Walking through mutants of a minibinder against an ArsR-type helix-turn-helix protein

The target is an HTH arsR-type domain-containing protein from Actinomycetota, and the sequence shown may be only one domain of it: MVKSRRSTSTEVLARCCTPGGDAPLSAHEALAMAGDLKVLADPVRLRLLSLIAASEASEACACDLVPSLGRSQPTVSHHLSVLTAAGFVTREQRGRWAWYRVVPERMAALGHAVAAFSDARG
The binder is a minibinder of 63 residues, and the design the run started from was: NPPPYYGSMSIEELEETIEFLEEQLEETKNYPGGDPEIKEIKITVFTVLIIIFRLLLARKKAA

A model of the two together, with the target as the first chain:
């Protein structure tokens, strides 16, 4: 059993939560965390994250993502914008097409924040 | 291909993150008490993140 959780990079965690605290979540922290979980609680967005992460150099063009999902372009574009606004991916316009890349530090920060729900009492 | 702006987690950092998440997943699965809904949420999040980080690690090792 790993007893202590380690704070990771503070620049990522500082966006929403104080990591590793023994204090209850503030209302602001709870709102931010609930928002993060809602972004991930969507099968299209999970598929997008996995497709981008699995792509060469862990980046993918919107031109490839739309056909891979079998959904309309506006639907895929909406989900990508939600992921981008939440900071889980970055968007870069490269000529005609936007390219997306997963932000690993942001994902790690979420993992540490969720782990902090652990209570030694259960 | 490496855009330096996203902090460029090293292979070691990715491996450490995966190890942490795997430990958290096992601890959550094996804990006998607690709220079962919270337990299920934690299992889901850790599982998804492990999948993502393993994909990232595989690509970084292949680069």
């Amino acid at each position: 059993m790993v007893k202590s959780r380690r704070s990771t990079s503070t620049e990522v965690l500082a966006r929403c939560c104080t990591p590793g605290g023994d204090a209850p979540l503030s209302a602001h922290e709870a709102l931010a965390m609930a928002g993060d979980l809602k972004v991930l609680a969507d099968p299209v967005r999970l598929r997008l994250l996995s497709l981008i992460a699995a792509s060469e150099a862990s980046e993918a063009c919107a031109c490839d993502l739309v056909p891979s999902l079998g959904r309309s372009q506006p639907t895929v574009s909406h989900h990508l914008s939600v992921l981008t606004a939440a900071g889980f991916v970055t968007r870069e316009q490269r000529g005609r097409w936007a390219w997306y890349r997963v932000v690993p530090e942001r994902m790690a920060a979420l993992g540490h924040a969720v782990a902090a729900f652990s209570d030694a009492r259960g | 291909n490496p855009p330096p702006y996203y902090g460029s987690m090293s292979i070691e950092e990715l491996e450490e993150t995966i190890e942490f998440l795997e430990e958290q997943l096992e601890e959550t699965k094996n804990y006998p008490g607690g709220d079962p809904e919270i337990k299920e949420i934690k299992i889901t999040v850790f599982t998804v993140l492990i999948i993502i980080f393993r994909l990232l690690l595989a690509r970084k090792k292949a680069a």

ArsR-type proteins are typically DNA-binding transcriptional regulators. The structures here, and the verdicts on binding, came out of computation; nobody measured them.

The binder sat against two neighboring parts of the target. One was the helical stretch from P104 to S118, which offered a mostly greasy face (M107, A108, A115, V114) with H112 and E105 among it. The other ran through L46, L49, S50, A53 and A54 into the loop that begins at S55. In the starting model, helix 1 of the binder placed F20 against H112 and A115 of the target. Helix 2 did most of the remaining work: K42 and F46 near V114, L49 and F53 around M107, then I52, L55 and L56 toward the second patch, with R59 at its far edge. Binder loop residues Y6, M9 and Y31 added contacts around the rim. Each mutant below was compared with the parent, meaning the best design up to that point.

The first mutant carried L21K, in helix 1 of the binder. Note re L21K: it was predicted to weaken affinity for the target, and by a large margin, so the parent stayed. L21 made only light contact with the target's G111. The model gave no trustworthy placement for K21, so its new contacts can't be read. A likely reason is that a charged side chain was poorly suited to the greasy edge where L21 sat.

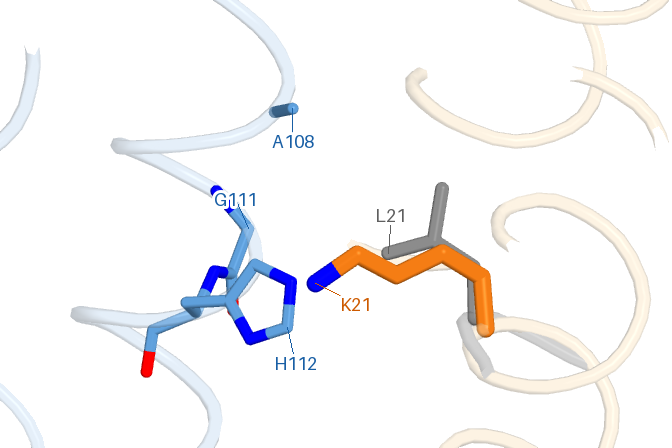
L21K in close-up, with the old side chain in gray, the new one in orange and target residues A108, G111 and H112 in blue, the mutant being laid onto the earlier design's pose. Throughout, dashed lines are the polar contacts of just the one model drawn; only those that persist from model to model count as bonds in the text.

Next came Y6N, in the loop ahead of helix 1. Checked in silico, Y6N looked like a plain binder upgrade, and it became the new parent. Y6 had rested against R101 and P104 of the target, whereas N6 held no lasting contact with it. The contacts therefore don't explain the gain. They show only that the aromatic ring at this position could be given up.

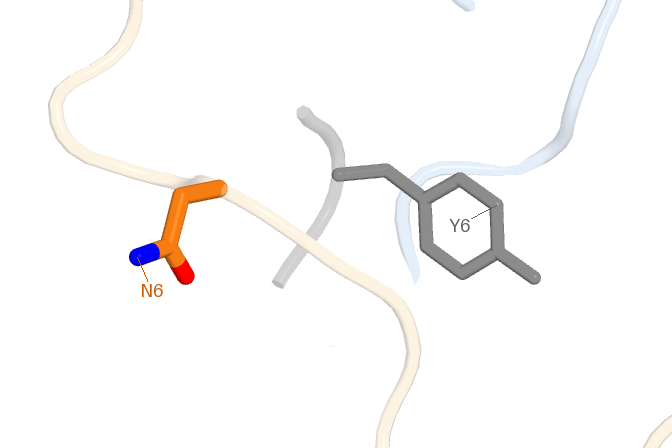
Y6N in close-up, with the old binder laid onto the new pose and no target residue close enough to be drawn.

K42Q followed, in helix 2. Once K42Q was made, the binder was expected to grip the target far more loosely than the parent did, and the replacement was dropped. K42 had lain against V114 of the target, and its side chain had hydrogen-bonded to the backbone of F117. No reliable pose came back for Q42. Q is shorter than K and carries no charge, and that may be what this position could not afford.

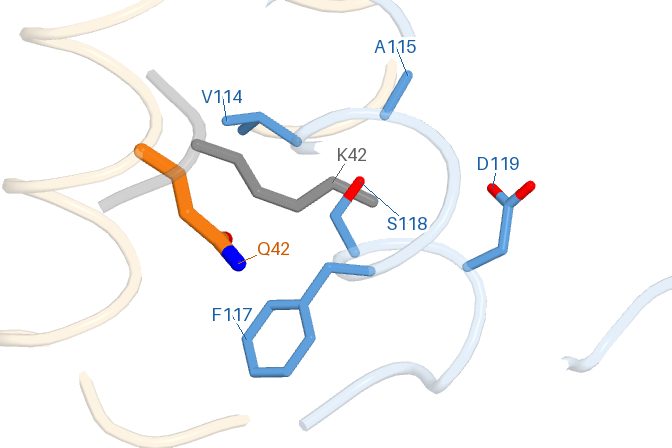
K42Q in close-up, with target residues V114, A115, F117, S118 and D119 drawn.

The next mutant combined F46V and L56A, both in helix 2. For binding to the target, the pair was predicted to be strongly detrimental, and the parent stayed. F46 had covered V114 and A115 of the target, while L56 had sat among A53, V102 and P104. Both replacements remove greasy bulk, which probably left the interface underfilled, but the mutant can't say which loss mattered more. The model was too unsure of the complex to show what V46 and A56 did.

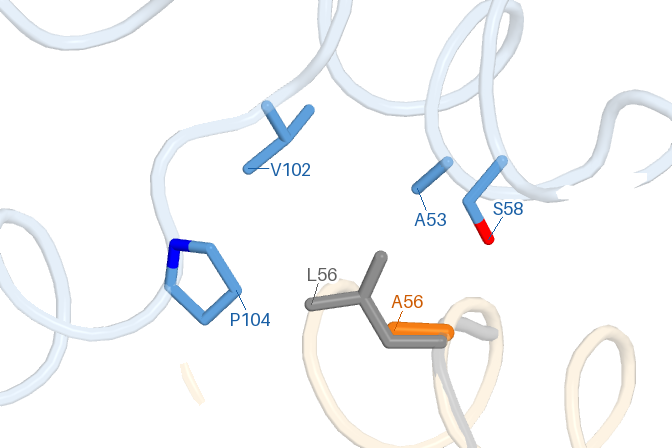
L56A in close-up, laid onto the earlier design's pose, with target residues A53, S58, V102 and P104 drawn.

I52L and R59Y were then made together, again in helix 2. In this double mutant, the modelled bond with the target was much weaker than in the parent, which was kept. I52 had nestled against L49 and S50 of the target. R59 had packed along A54, S55 and E56, formed a salt bridge with E56 and hydrogen-bonded to the backbone of S55. Y59 could not have kept that salt bridge, but the pose was unreliable and the edits came as a pair, so the cause stays open.

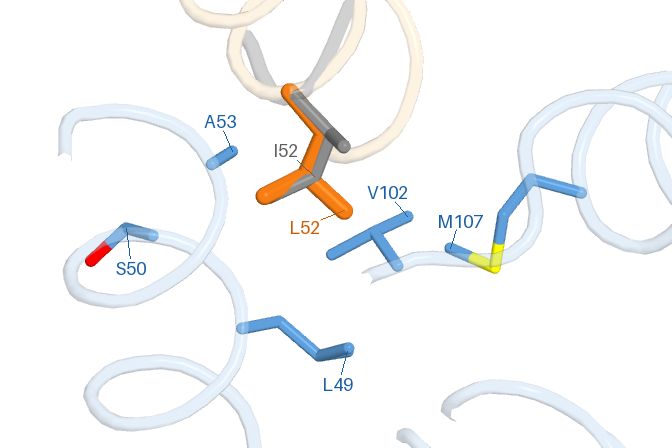
I52L in close-up, laid onto the earlier design's pose, with target residues L49, S50, A53, V102 and M107 drawn.

F20K and E27D, both in helix 1, came next. Note re this pair: it was predicted to weaken affinity for the target severely, and neither replacement was carried forward. E27 had no lasting contact with the target, while F20 had packed against H112 and A115. Swapping an aromatic ring for a charged chain in that spot is the likelier source of trouble, though the pairing prevents proof. No dependable pose was found for the mutant.

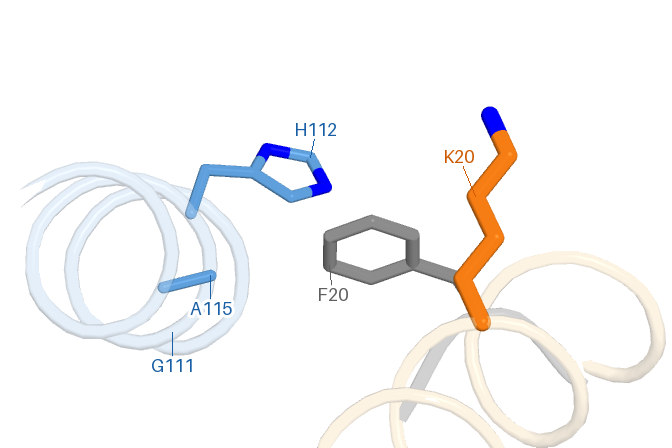
F20K in close-up, with target residues G111, H112 and A115 drawn.

V45A and F46R, neighbors in helix 2, were tried together. Checked in silico, the pair looked like a large binder downgrade, and the parent remained in place. V45 had touched V114 of the target, and F46 had covered V114 and A115. The mutant trimmed the first side chain and put a positive charge in place of the second, a poor match for small, greasy target residues. That is an inference, since the predicted pose was not firm enough to read and the two effects were not separated.

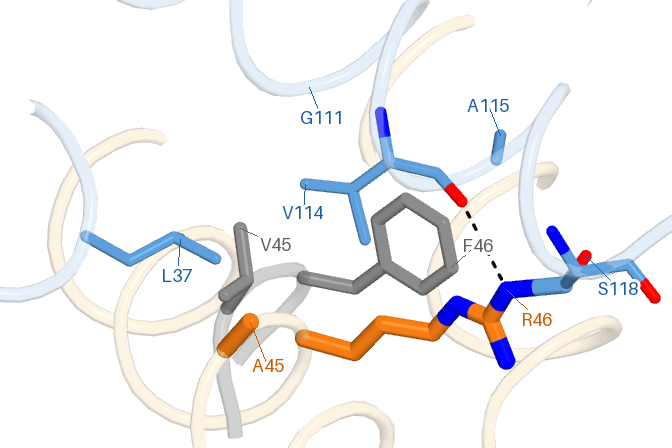
V45A and F46R in close-up, with target residues L37, G111, V114, A115 and S118 drawn.

The following mutant joined F20L in helix 1 to I41Q in helix 2. Once both were made, the binder was expected to grip the target far more loosely than the parent did, so both were discarded. F20 had packed on H112 and A115, and I41 had only grazed L37 of the target. L20 stays greasy but loses the aromatic ring, and Q41 adds polarity. Either could have contributed, and the model gave no settled pose to help decide.

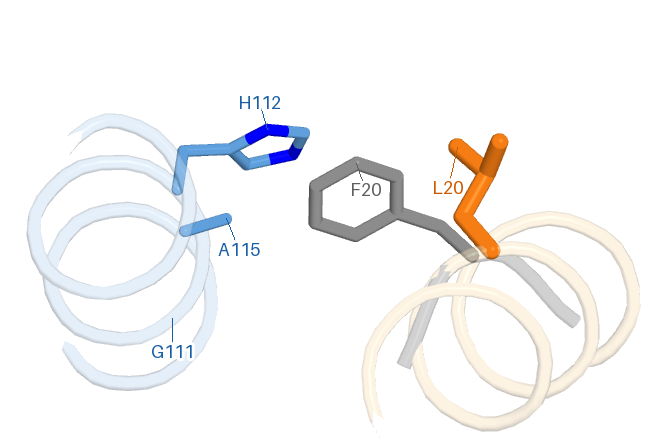
F20L in close-up, laid onto the earlier design's pose, with target residues G111, H112 and A115 drawn.

Y31Q, in the loop between the helices, was paired with K42V in helix 2. For binding to the target, the pair was predicted to be strongly detrimental, and the parent held. This time the pose could be read. Y31 had packed on A120 of the target, while Q31 made only passing contact with S118 and G122. V42 still packed on V114 but could not make K42's hydrogen bond to the F117 backbone. In addition, binder M9 lost its contact with E105, and binder E27 came close to D119, which has the same charge. The lost hydrogen bond may have hurt, but the edits were not tested apart.

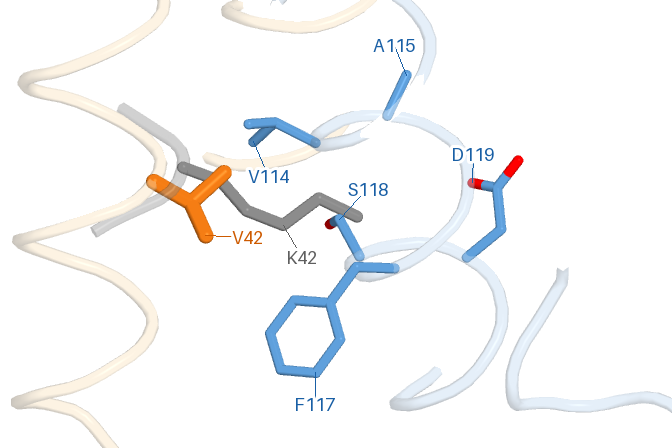
K42V in close-up, with target residues V114, A115, F117, S118 and D119 drawn.

I38Y, near the start of helix 2, was made alone. In the I38Y mutant, the modelled bond with the target was about as strong as in the parent, which was kept. I38 had packed on F117 of the target, and Y38 found no lasting partner. Meanwhile K42 of the binder exchanged its hydrogen bond to the F117 backbone for one to S118, and packed on S118 too. That exchange may have offset the lost contact.

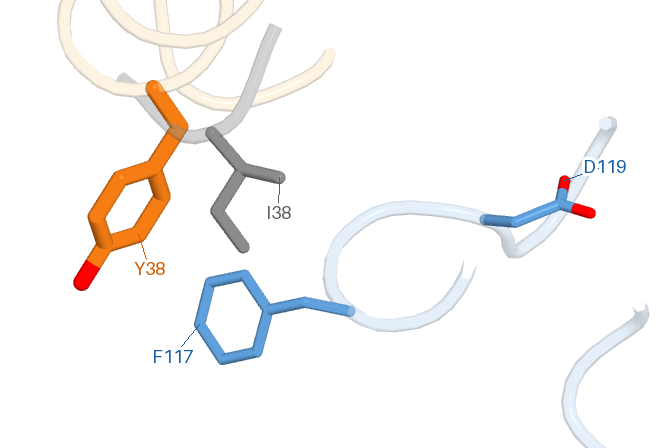
I38Y in close-up, with target residues F117 and D119 drawn.

V48A and R59N, both in helix 2, came as a pair. Note re this pair: it was predicted to improve affinity for the target, plainly so, and the double mutant became the new parent. V48 had packed on L46 of the target, and A48 only brushed it. R59 had its salt bridge to E56 and its hydrogen bond to the S55 backbone. N59 gave up the salt bridge, but its side chain hydrogen-bonded to the backbone of A53, A54 and S55. Those bonds may account for the gain, though V48A came along and its share is unknown.

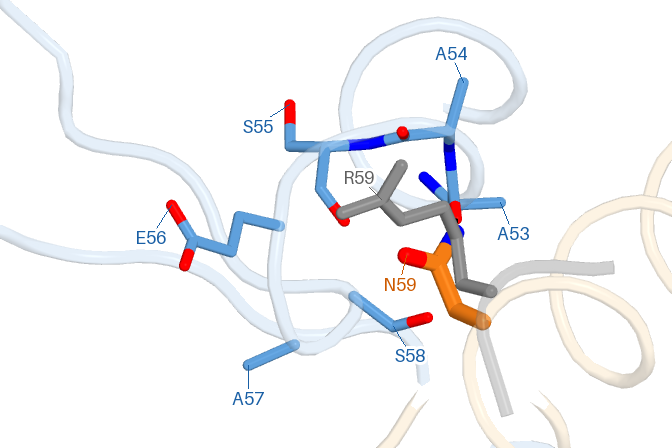
R59N in close-up, with target residues A53, A54, S55, E56, A57 and S58 drawn.

E19R in helix 1 was then combined with L55P in helix 2. Checked in silico, the pair looked like a plain binder upgrade, and both replacements were carried forward. Neither E19 nor R19 had a lasting contact with the target. L55 had packed on S50, A53 and A54, and P55 kept the last two. Proline often disturbs a helix, yet here it was tolerated in the model. The contacts don't show where the gain came from, or which edit brought it.

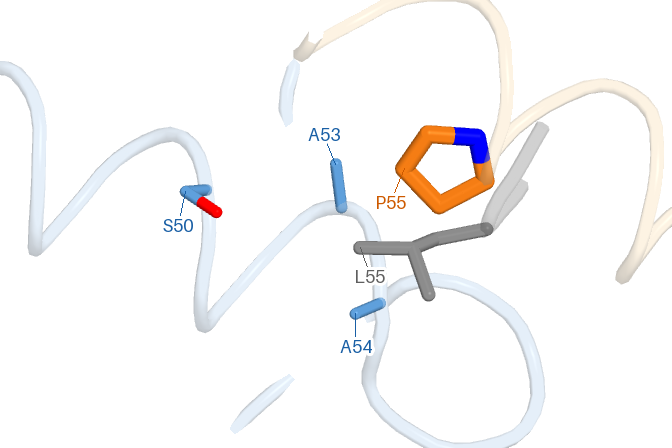
L55P in close-up, with target residues S50, A53 and A54 drawn.

F46G tested position 46 by itself. Once F46G was made, the binder was expected to grip the target more loosely than the parent did, a plain loss, and F46 stayed. G46 no longer touched V114 or A115 of the target. Some new contacts appeared elsewhere, with binder M9 and T17 reaching A108 and L21 reaching G111, but they did not make up the difference. The simplest inference is that the bulk of F46 was needed.

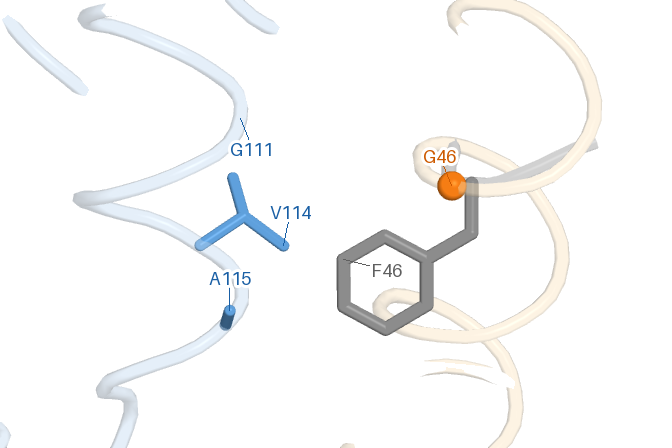
F46G in close-up, with target residues G111, V114 and A115 drawn.

L21V in helix 1 and F53K in helix 2 were made together. For binding to the target, the pair was predicted to be strongly detrimental, and the parent stayed. L21 had only a light touch on G111, whereas F53 had packed on P104, M107 and A108 of the target. Putting a charge into that greasy pocket is the probable culprit, although L21V was not tested alone. The mutant had no pose worth interpreting.

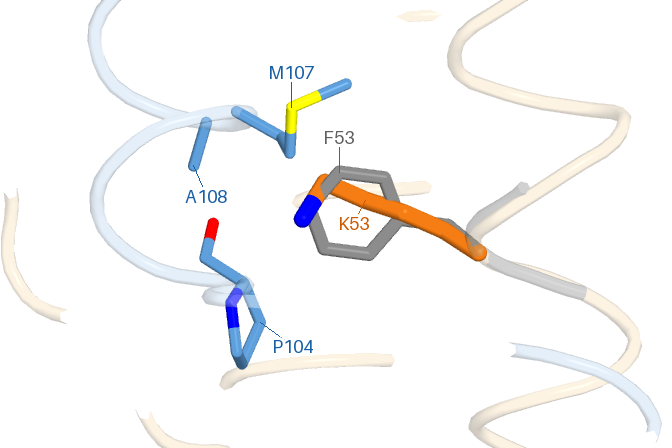
F53K in close-up, laid onto the earlier design's pose, with target residues P104, M107 and A108 drawn.

N6Q, in the loop, was paired with L56Q in helix 2. In this mutant, the modelled bond with the target was plainly weaker than in the parent, and neither replacement was kept. N6 had brushed R101 of the target, and Q6 lost even that. L56 had packed on A53, and Q56 packed on both A53 and V102. The contact at 56 thus survived, but a polar side chain now made it, which may have cost something. The pairing leaves the blame shared.

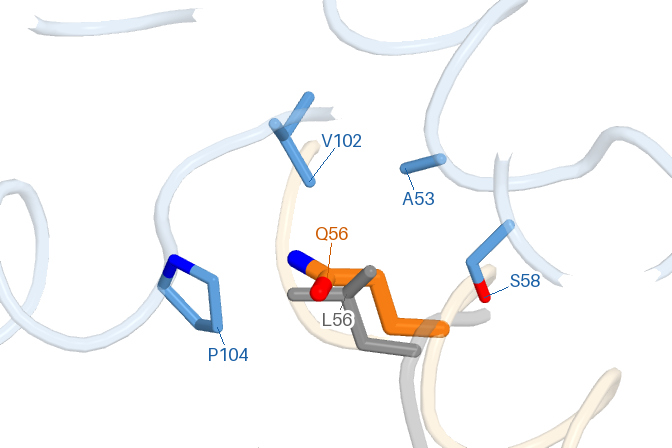
L56Q in close-up, with target residues A53, S58, V102 and P104 drawn.

N6Q returned, this time with F20L in helix 1. Note re this pair: it was predicted to weaken affinity for the target, and by a large margin, so the parent held. Q6 touched R101 as lightly as N6 had. F20 had packed on H112 and A115, while L20 only skimmed H112. With little changed at position 6, the lost aromatic ring at position 20 is the more likely cause, though not an isolated one.

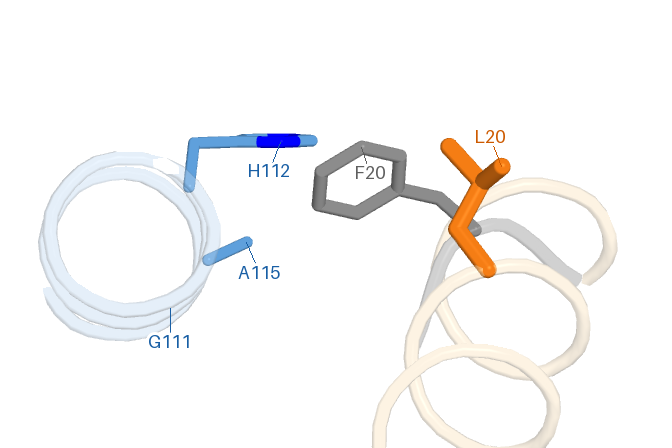
F20L in close-up, with target residues G111, H112 and A115 drawn.

T17W, in helix 1, was made alone. Checked in silico, T17W looked like a large binder downgrade, and T17 was retained. T17 had merely grazed A108 of the target, while W17 packed on both A108 and H112. More contact did not mean better binding here, because the whole binder shifted. S8 lost its hydrogen bond to E105 of the target, and M9 lost its packing on P104 and E105. W is far larger than T, and its bulk probably forced the move.

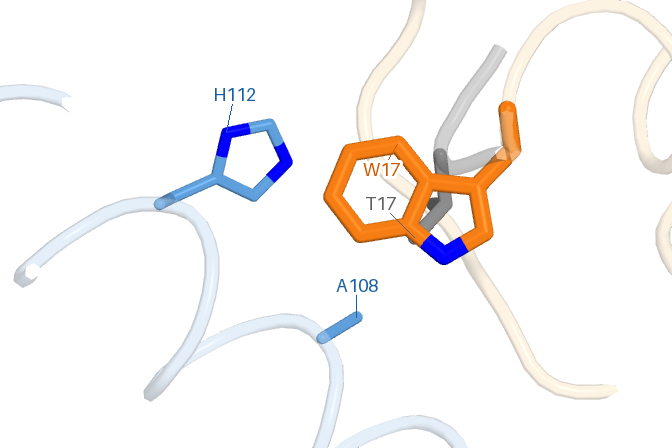
T17W in close-up, with target residues A108 and H112 drawn.

L21F, also in helix 1, followed. Once L21F was made, the binder was expected to grip the target about as tightly as the parent did, so the parent was kept. F21 packed on G111, which L21 had barely reached. Binder F46 also gained contact with G111, and binder I52 with M107. These additions brought no predicted benefit, and the contacts don't say why.

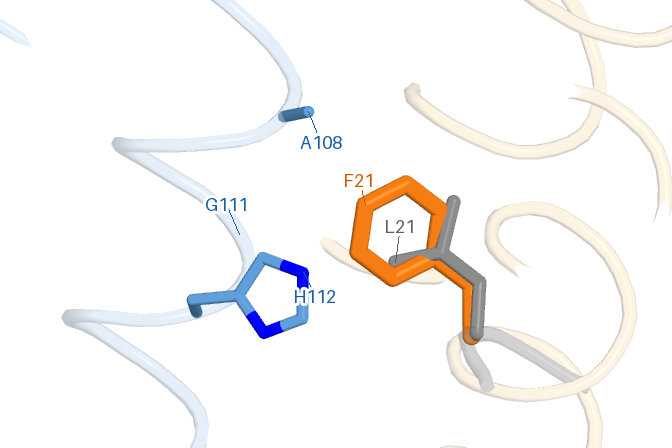
L21F in close-up, with target residues A108, G111 and H112 drawn.

The last mutant was F20H, in helix 1. For binding to the target, F20H was predicted to be detrimental, a plain loss, and F20 stayed. H20 packed on H112 of the target and hydrogen-bonded to it, but the contact with A115 was gone. H keeps an aromatic ring, yet it is smaller and more polar than F, which probably suits this greasy spot less well.

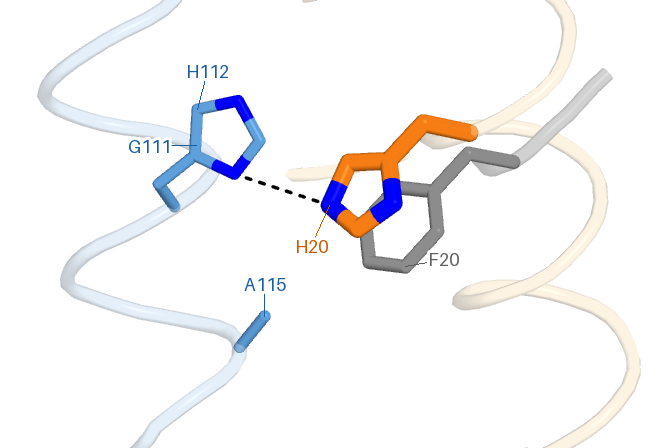
F20H in close-up, with target residues G111, H112 and A115 drawn.

The best design overall was therefore the parent left standing at the end, carrying Y6N, E19R, V48A, L55P and R59N. It was predicted to bind far better than the starting design, with a confidently modelled interface: NPPPYNGSMSIEELEETIRFLEEQLEETKNYPGGDPEIKEIKITVFTALIIIFRPLLANKKAA

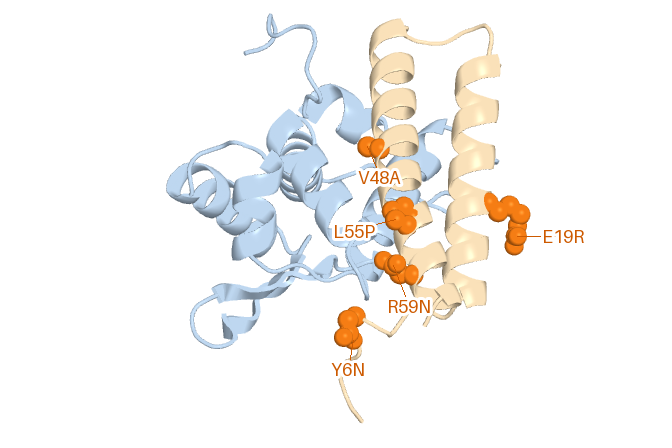
The whole final complex, with the target in pale blue, the binder in pale orange and the side chains that differ from the start shown as orange spheres.

Taken together, the predictions favor a binder that keeps large, greasy side chains facing the target's helical stretch from P104 to S118. F20 and F46 are the clearest cases. F20H and F46G each lost ground alone, and every paired mutant that altered either position fared much worse. At 20 the predictions favor a full aromatic ring against H112 and A115, and at 46 they favor bulk over V114 and A115. F53, against P104, M107 and A108, probably belongs with them, but it was tested only alongside L21V. L56 also seems best left greasy, again on paired evidence only.

Position 42 favors K, which reaches past V114 to hydrogen-bond near F117 and S118. Q42 alone was much worse, and V42 did badly in a pair. At position 59, near the loop that starts at S55, a small polar N able to hydrogen-bond to the target's backbone looks better than R, with the caution that V48A arrived with it. Y59 fared badly, also in a pair.

The rim is more forgiving. Position 6 did better without its aromatic ring, and I38Y made little difference. Position 21 accepted L or F but not K. What the predictions advise against is charge on the greasy face, shrinking the main aromatic residues, and oversized additions such as W17 that push the binder out of place. Extra contacts are no guarantee of a better design, and the gains that came with Y6N and with the E19R and L55P pair remain unexplained by contacts alone.